Designing a minibinder against an archaeal arginine decarboxylase

The target is arginine decarboxylase from Archaea.

Target sequence: MTASCCMLAPHSYVLLSTDADSDTPLNAFDEALRARGVANFNFIGVSSILPRYCRQAPLSEVRDIQEGSFMYCVMSRIESDTPGATISSAIACATTTSTVGCVAEFNGHCSGTEAEREAIRRARAMVASRDAEVESIEVTSATHVVKQCGCSVSLCLLLY

Starting binder sequence: QSEEEVREANRLLFRFGAELFALFQRGEASDEAIAATQARNLEEAKRRFPDEPPEVFELAQRIHVGVFREHMAQ

Modelled complex:
């Protein structure tokens, strides 16, 4: 049985990153998602693999999905209640010429550039472990300097 | 199998997931309700994709349920 017979394969993915500050970490997370219009979904984390021909799509394609429904995703999320802390999240999606694509995420108390670099390094390592070559890499990140309670979140949303 | 047929099958499998997820959201995800929903979905899949092995649709639905159970336990 080949990957073409494997079901639950998304046809596209949407990358987005967002951040916010609020009076609690949970409210910061909710506000960050609301700013991008994606707060009203049930996100379910899945493994970090894309079908070979899965392509990036714009966020506008998420609008056709019923609010309150589940959405499979890869999520990078970090929260902090330490004023002045710099937090970042990143996701990198690496496509290949020969096999599946690989999605890697990273978050930490670091700059956005550092978070992107680590996410990319991880995605490249996943491709290398499959004896494949990277065709392209798409990356997204968000960096937040905490005021009260901050959140940085990056998402790879899977569309079917 | 064409790219279009594969995409249509995956759209159907996602919709099956949405139906199964709704059972969990409503607190109606008894073993009986899940099995009944899976069976109706399988019959639809057999009609729509008679050349696909039905085991693929059975496995995909079991994966959905397993994932949703883990999600709801958090």
């Amino acid at each position: 049985m080949t990957a073409s017979c494997c079901m639950l394969a998304p046809h596209s993915y949407v990358l987005l990153s967002t951040d916010a500050d609020s009076d609690t970490p949970l409210n910061a997370f909710d506000e960050a998602l609301r700013a991008r219009g994606v707060a009203n979904f049930n996100f379910i984390g899945v493994s970090s693999i894309l079908p070979r021909y899965c392509r990036q799509a714009p966020l506008s394609e998420v609008r056709d999905i019923q609010e309150g429904s589940f959405m499979y995703c890869v999520m990078s999320r970090i929260e902090s209640d330490t004023p002045g802390a710099t937090i970042s999240s990143a996701i990198a999606c690496a496509t290949t010429t020969s096999t599946v694509g690989c999605v890697a995420e990273f978050n930490g108390h670091c700059s956005g550039t550092e978070a992107e670099r680590e996410a990319i390094r991880r995605a490249r390592a996943m491709v290398a472990s499959r004896d494949a070559e990277v065709e392209s890499i798409e990356v997204t990140s968000a960096t937040h300097v905490v005021k009260q309670c901050g959140c940085s979140v990056s998402l790879c949303l899977l569309l079917y | 199998q064409s790219e279009e047929e594969v995409r249509e099958a995956n759209r159907l499998l996602f919709r099956f997931g949405a139906e199964l997820f709704a059972l969990f959201q409503r607190g109606e995800a008894s073993d009986e309700a899940i099995a009944a929903t899976q069976a109706r979905n399988l019959e639809e899949a057999k009609r729509r994709f008679p050349d696909e092995p039905p085991e693929v649709f059975e496995l995909a639905q079991r994966i959905h349920v397993g994932v949703f159970r883990e999600h709801m336990a958090q």

All structures and binding outcomes described here come from computation, and none from experiment.

The first step combines F14N and A60V, and the variant underperforms the starting design by a wide margin in silico. Originally, F14 in the binder's first helix lies against target F70 and Y160, while A60 in its third helix rests on target L8. The variant cannot be placed reliably on the target. Losing an aromatic face or crowding L8 could each be responsible.

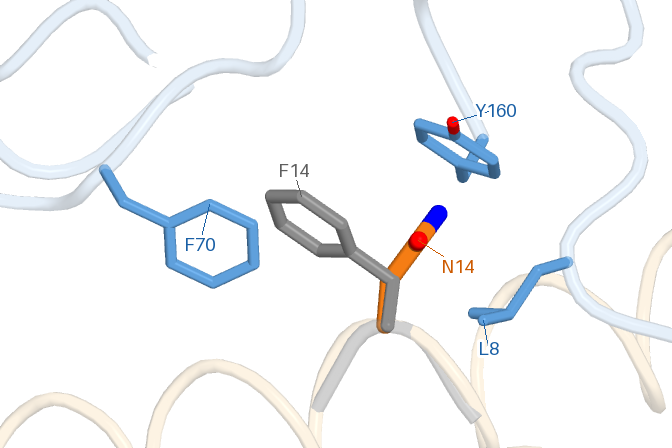
F14N is laid onto the earlier design's pose near target L8, F70 and Y160, with the old side chain gray, the new one orange and target residues blue. In every panel, a dashed line is a polar contact in that particular model; the text counts only contacts that most of the models share.

With F14Y, predicted binding is stronger. Tyrosine keeps the ring contacts with target F70 and Y160 and adds a hydrogen bond to the backbone of F70. The hydroxyl probably supplies a polar anchor without sacrificing nonpolar surface. This variant becomes the best design so far.

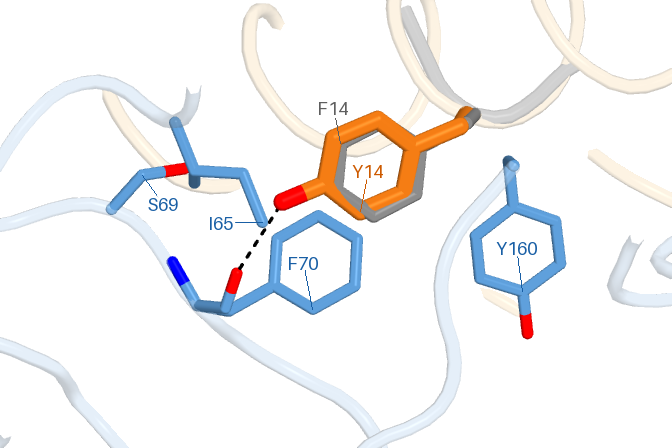
F14Y is shown with target I65, S69, F70 and Y160.

V56A leaves predicted binding about the same. Valine in the third helix contacts target C5, whereas alanine only grazes C6. The valine's extra carbons appear to contribute little here, and the mutation is not kept.

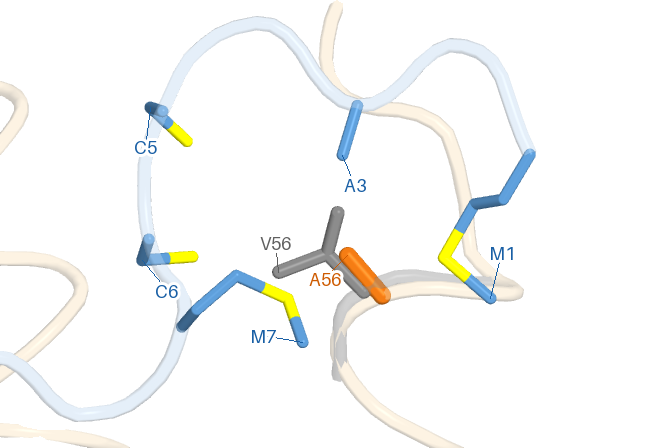
V56A is shown with target C5, C6 and M7.

N10G makes predicted binding much weaker and is discarded. The asparagine in the first helix hydrogen-bonds to the backbone of target L8 and A9, in a loop near the start of that chain. Glycine has no side chain to do this and merely brushes target Y160. Binder R11 and Y14 also lose their packing against Y160, though binder Q1 gains a contact with target M1. The asparagine seems to hold this part of the helix in register.

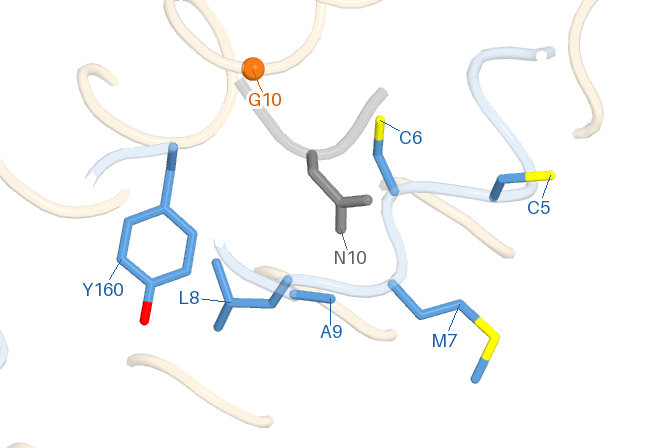
N10G is shown with target L8, A9 and Y160.

The F21V variant falls far short of the best design so far in silico. F21, further along the first helix, spreads over target N42, S69 and F70, but with valine no dependable bound arrangement emerges. A short, branched side chain probably cannot span the same surface and is also less suited to a helix. Phenylalanine stays.

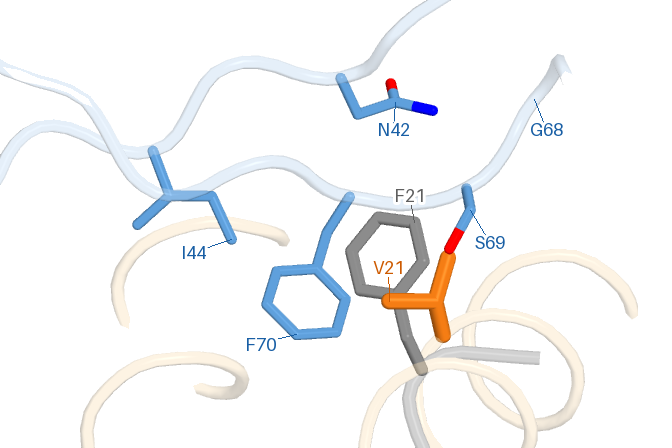
F21V is laid onto the earlier design's pose beside target N42, I44, S69 and F70.

Together, A18Y and L59Q outperform the best design so far in silico, and both are carried forward. Alanine 18 hardly reaches target S69 and F70, while tyrosine settles against them. In the third helix, L59 only skims target M7, and glutamine makes no lasting contact. Binder Y14 gains packing with target Y72 but loses its hydrogen bond to F70. Filling the space beside F70 is a plausible source of the gain, although neither mutation is tested alone.

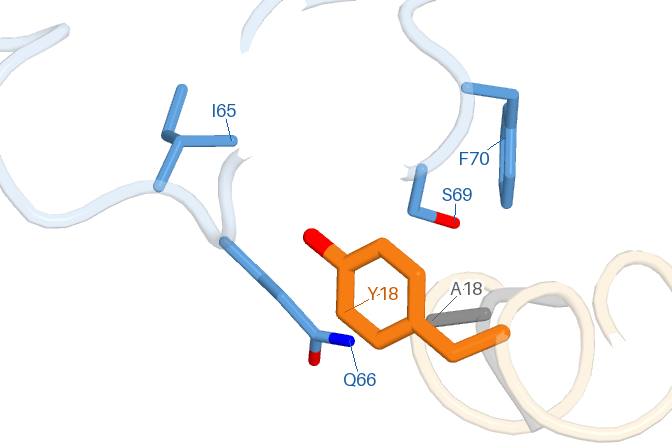
A18Y is shown with target I65, Q66, S69 and F70.

Predicted binding is far weaker when V6W, N10L and G17W are introduced in the first helix, and none is kept. Beforehand, V6 has no consistent target contact, N10 bonds to the backbone of target L8 and A9, and G17 sits just within reach of target F70. The variant has no trustworthy placement. Leucine cannot make asparagine's side-chain hydrogen bonds, which fits the N10G result, but either tryptophan might also be too bulky.

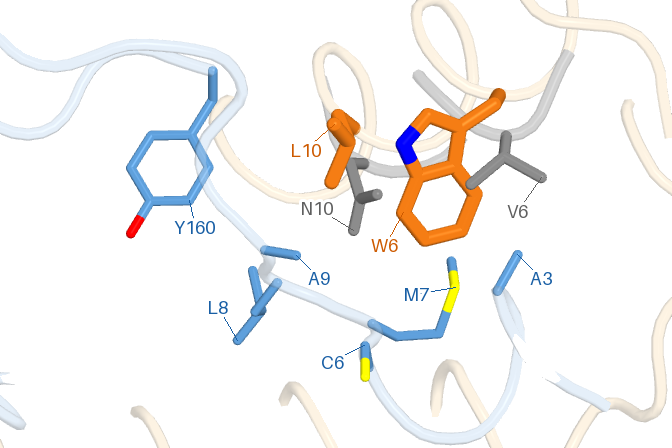
N10L and V6W are laid onto the earlier design's pose near target C6, L8, A9 and Y160.

The next step brings V6F, V56A and A60G, and predicted binding is stronger. Phenylalanine reaches target Y53, where valine had no steady partner. Position 56 shifts from target M7 to C5 and C6, and glycine 60 keeps only a faint contact with target L8. Binder Y14 regains its hydrogen bond to the F70 backbone, and Y18 forms one to the backbone of target Q66. The new ring may help, or the smaller residues may let the helices seat better. V56A alone made little difference earlier, but the credit cannot be divided further. All three mutations enter the best design so far.

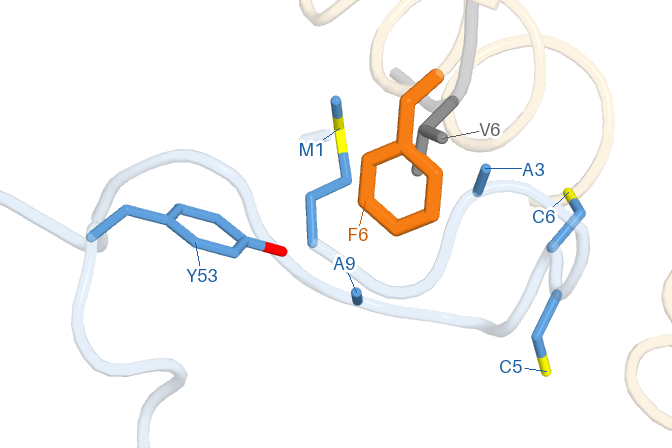
V6F is shown with target C5, C6, A9 and Y53.

R7N with R11W underperforms heavily in silico and is dropped. In the first helix, R7 lies along target H11 and hydrogen-bonds to it, while R11 lies along target Y160 and bonds to its backbone. The variant yields no credible complex. Arginine offers a long, flexible stem with hydrogen-bond donors at its tip, a combination that neither replacement is likely to reproduce. Which loss matters more is unresolved.

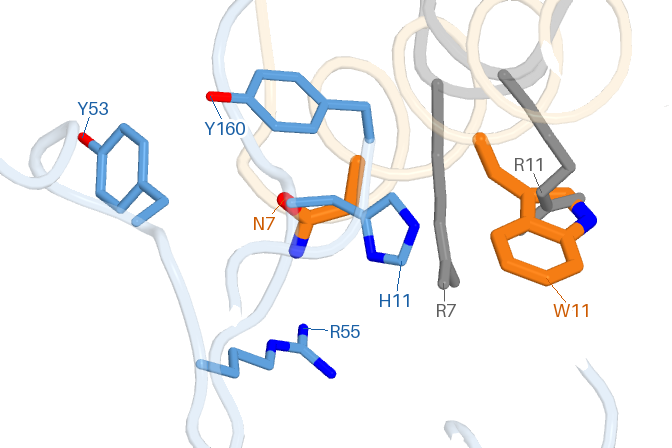
R11W and R7N are shown with target H11, Y53, R55 and Y160.

Combining G17E, Y18A and H64F gives much weaker predicted binding, so the design is unchanged. G17 lies at the edge of target F70, and Y18 covers target Q66, S69 and F70 while bonding to the Q66 backbone. H64, in the third helix, nestles among target L8, F70 and Y72 and hydrogen-bonds to Y72. The variant's position on the target is uncertain. Possible causes include a charge pushed against F70, the missing tyrosine ring and the removal of histidine's hydrogen-bonding nitrogens.

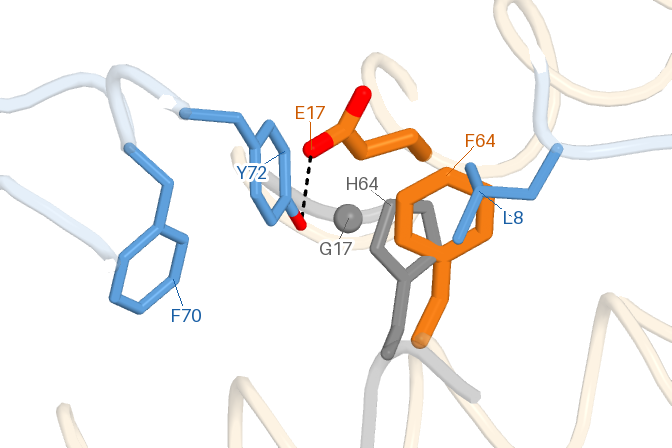
H64F and G17E are shown with target L8, F70 and Y72.

I63Q alone makes predicted binding far weaker. The isoleucine in the third helix rests against target L8, and with glutamine the complex is no longer modelled reliably. A polar amide is probably a poor partner for leucine, whose side chain favors a nonpolar neighbor. Isoleucine is retained.

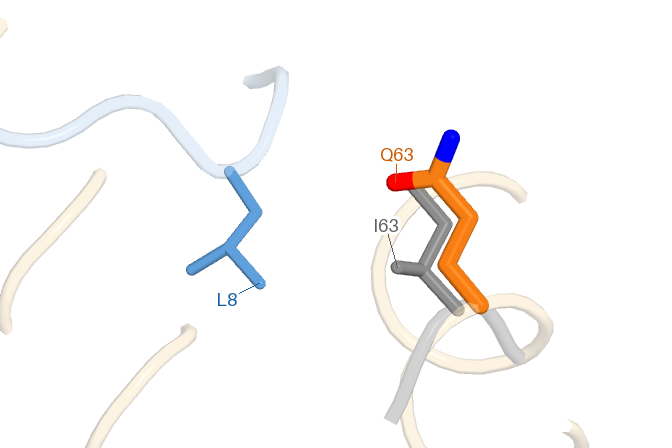
I63Q is shown with target L8.

M72F outperforms the best design so far in silico and is adopted. Neither methionine nor phenylalanine at this position, late in the third helix, touches the target consistently. Elsewhere, binder N10 gains packing against target L8, and binder Y14 against target I65. The effect may be indirect, perhaps through the way the helices fit together, but the contacts do not establish a cause.

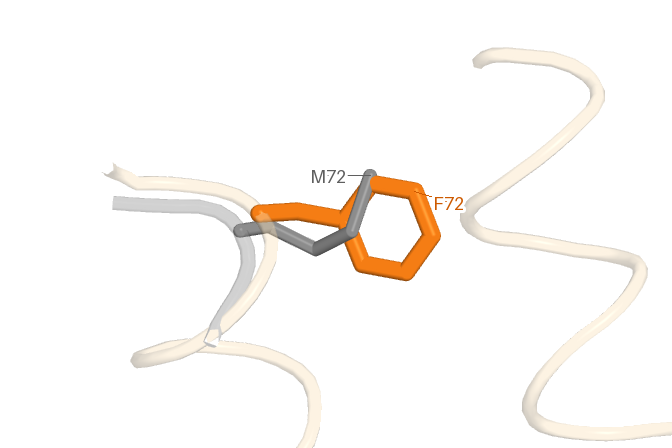
M72F is shown with no target residue close enough to be drawn.

Predicted binding is weaker with F57L, which is not kept. Phenylalanine in the third helix reaches target C6, and leucine loses that contact. Binder R7 also loses its hydrogen bond to target H11, and N10 its packing against target L8 and A9. Binder Y18 gains a bond to the backbone of target D64 and a contact with I65, apparently without making up the loss. The larger ring may help steady the binder against the loop that carries C6.

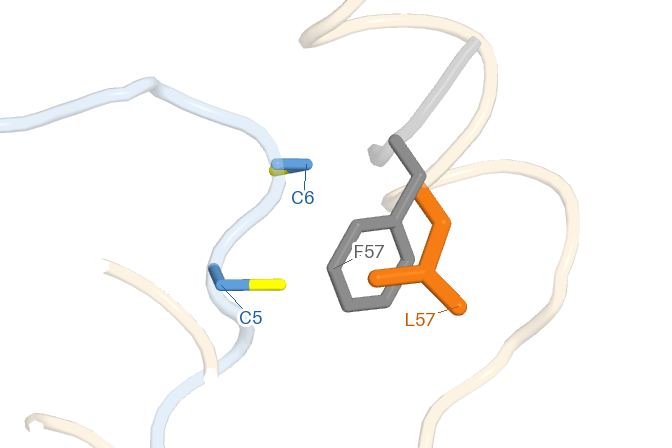
F57L is shown with target C5 and C6.

A variant carrying F6Y, A9L and H71Y underperforms sharply in silico and is set aside. Position 6 leaves target S4 and Y53 to lie on target M7 and A9, bonding to the C6 backbone. Binder position 9 trades its contact with target C6 for a glancing one with M7. Y71 keeps histidine's contact with target I44 and adds a hydrogen bond to N42, and binder Y14 picks up target L8. However, binder R7 loses its bond to target H11, and N10 loses both its bond and its packing with L8. The new hydrogen bonds seem not to compensate for disturbing established ones, though no single mutation can be blamed.

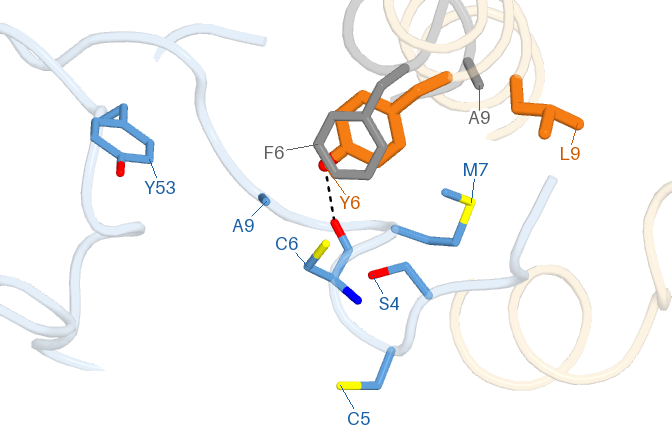
F6Y and A9L are shown with target S4, C6, M7, A9 and Y53.

With F21K, predicted binding is again much weaker. Phenylalanine now covers target N42, I44, S69 and F70, whereas the lysine variant finds no well-defined position. Lysine is long, but it is charged and lacks a flat face. Taken with F21V, this suggests that the site needs a broad nonpolar side chain, and F21 remains.

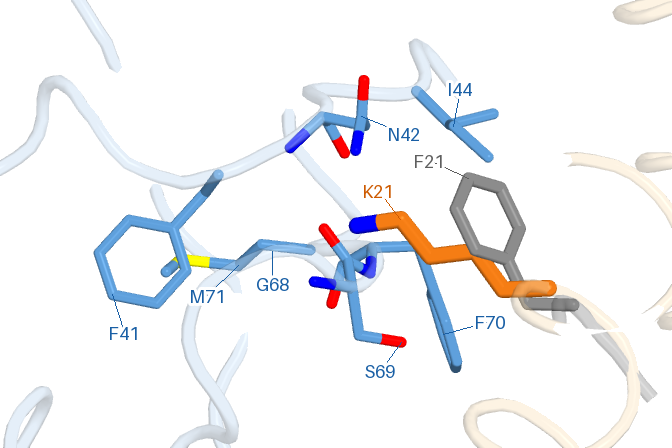
F21K is laid onto the earlier design's pose beside target N42, I44, S69 and F70.

Y14Q paired with H64F falls far behind in silico, and neither is kept. Binder Y14 contacts target I65, F70, Y72 and Y160 and bonds to the F70 backbone, while binder H64 contacts target L8, F70 and Y72 and bonds to Y72. No reliable complex is obtained for the variant. Both amides tried at position 14 accompany large losses, as do both uses of H64F, but always alongside other mutations. A need for the ring at 14 or for histidine's hydrogen bond is therefore plausible but unproven.

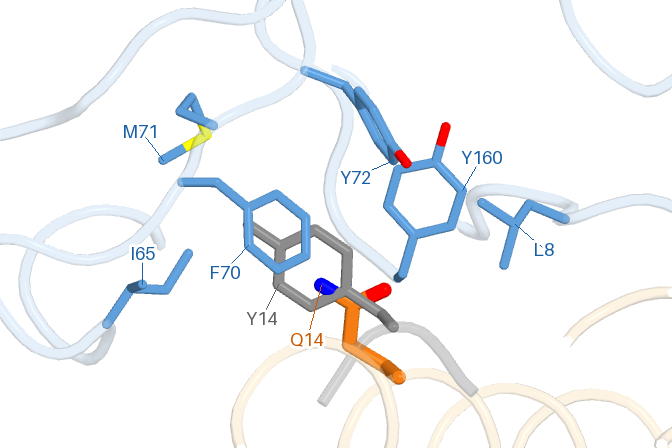
Y14Q is shown with target I65, F70, Y72 and Y160.

The best design overall carries V6F, F14Y, A18Y, V56A, L59Q, A60G and M72F. It far outperforms the starting design in silico, and its interface is predicted with confidence.

Final binder sequence: QSEEEFREANRLLYRFGYELFALFQRGEASDEAIAATQARNLEEAKRRFPDEPPEAFEQGQRIHVGVFREHFAQ

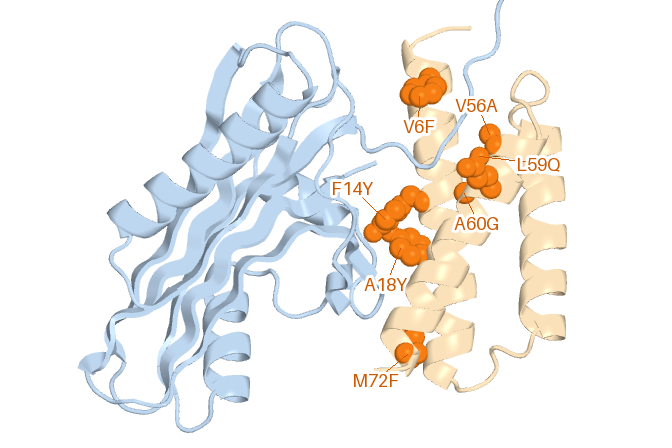
The final complex is shown with the target pale blue, the binder pale orange and the side chains that differ from the start as orange spheres.

For this target, the predictions favor aromatic side chains around F70 and the neighboring strand residues I44 and Y72. On the binder's first helix, that means tyrosine at 14, phenylalanine at 21 and, with less direct evidence, tyrosine at 18, both tyrosines also bonding to the target backbone. Binder Q25 bonds to the backbone of target G68, and V67, F68 and H71 cover target I44, although their individual importance is untested.

Along the target's loop from S4 to A9, the predictions favor asparagine at binder position 10 for backbone hydrogen bonds, nonpolar isoleucine at 63 against L8, and phenylalanine at 57 against C6. Evidence from combined mutations also supports arginines at 7 and 11 for target H11 and Y160, histidine at 64 for target Y72, phenylalanine at 6 for target Y53, and small residues at 9, 17 and 60. Phenylalanine at binder position 72 is favored without steady contact. The changes to avoid are those that remove the bonds made by N10, put a small or charged residue at 21, make 63 polar, or add hydrogen bonds at the expense of existing ones.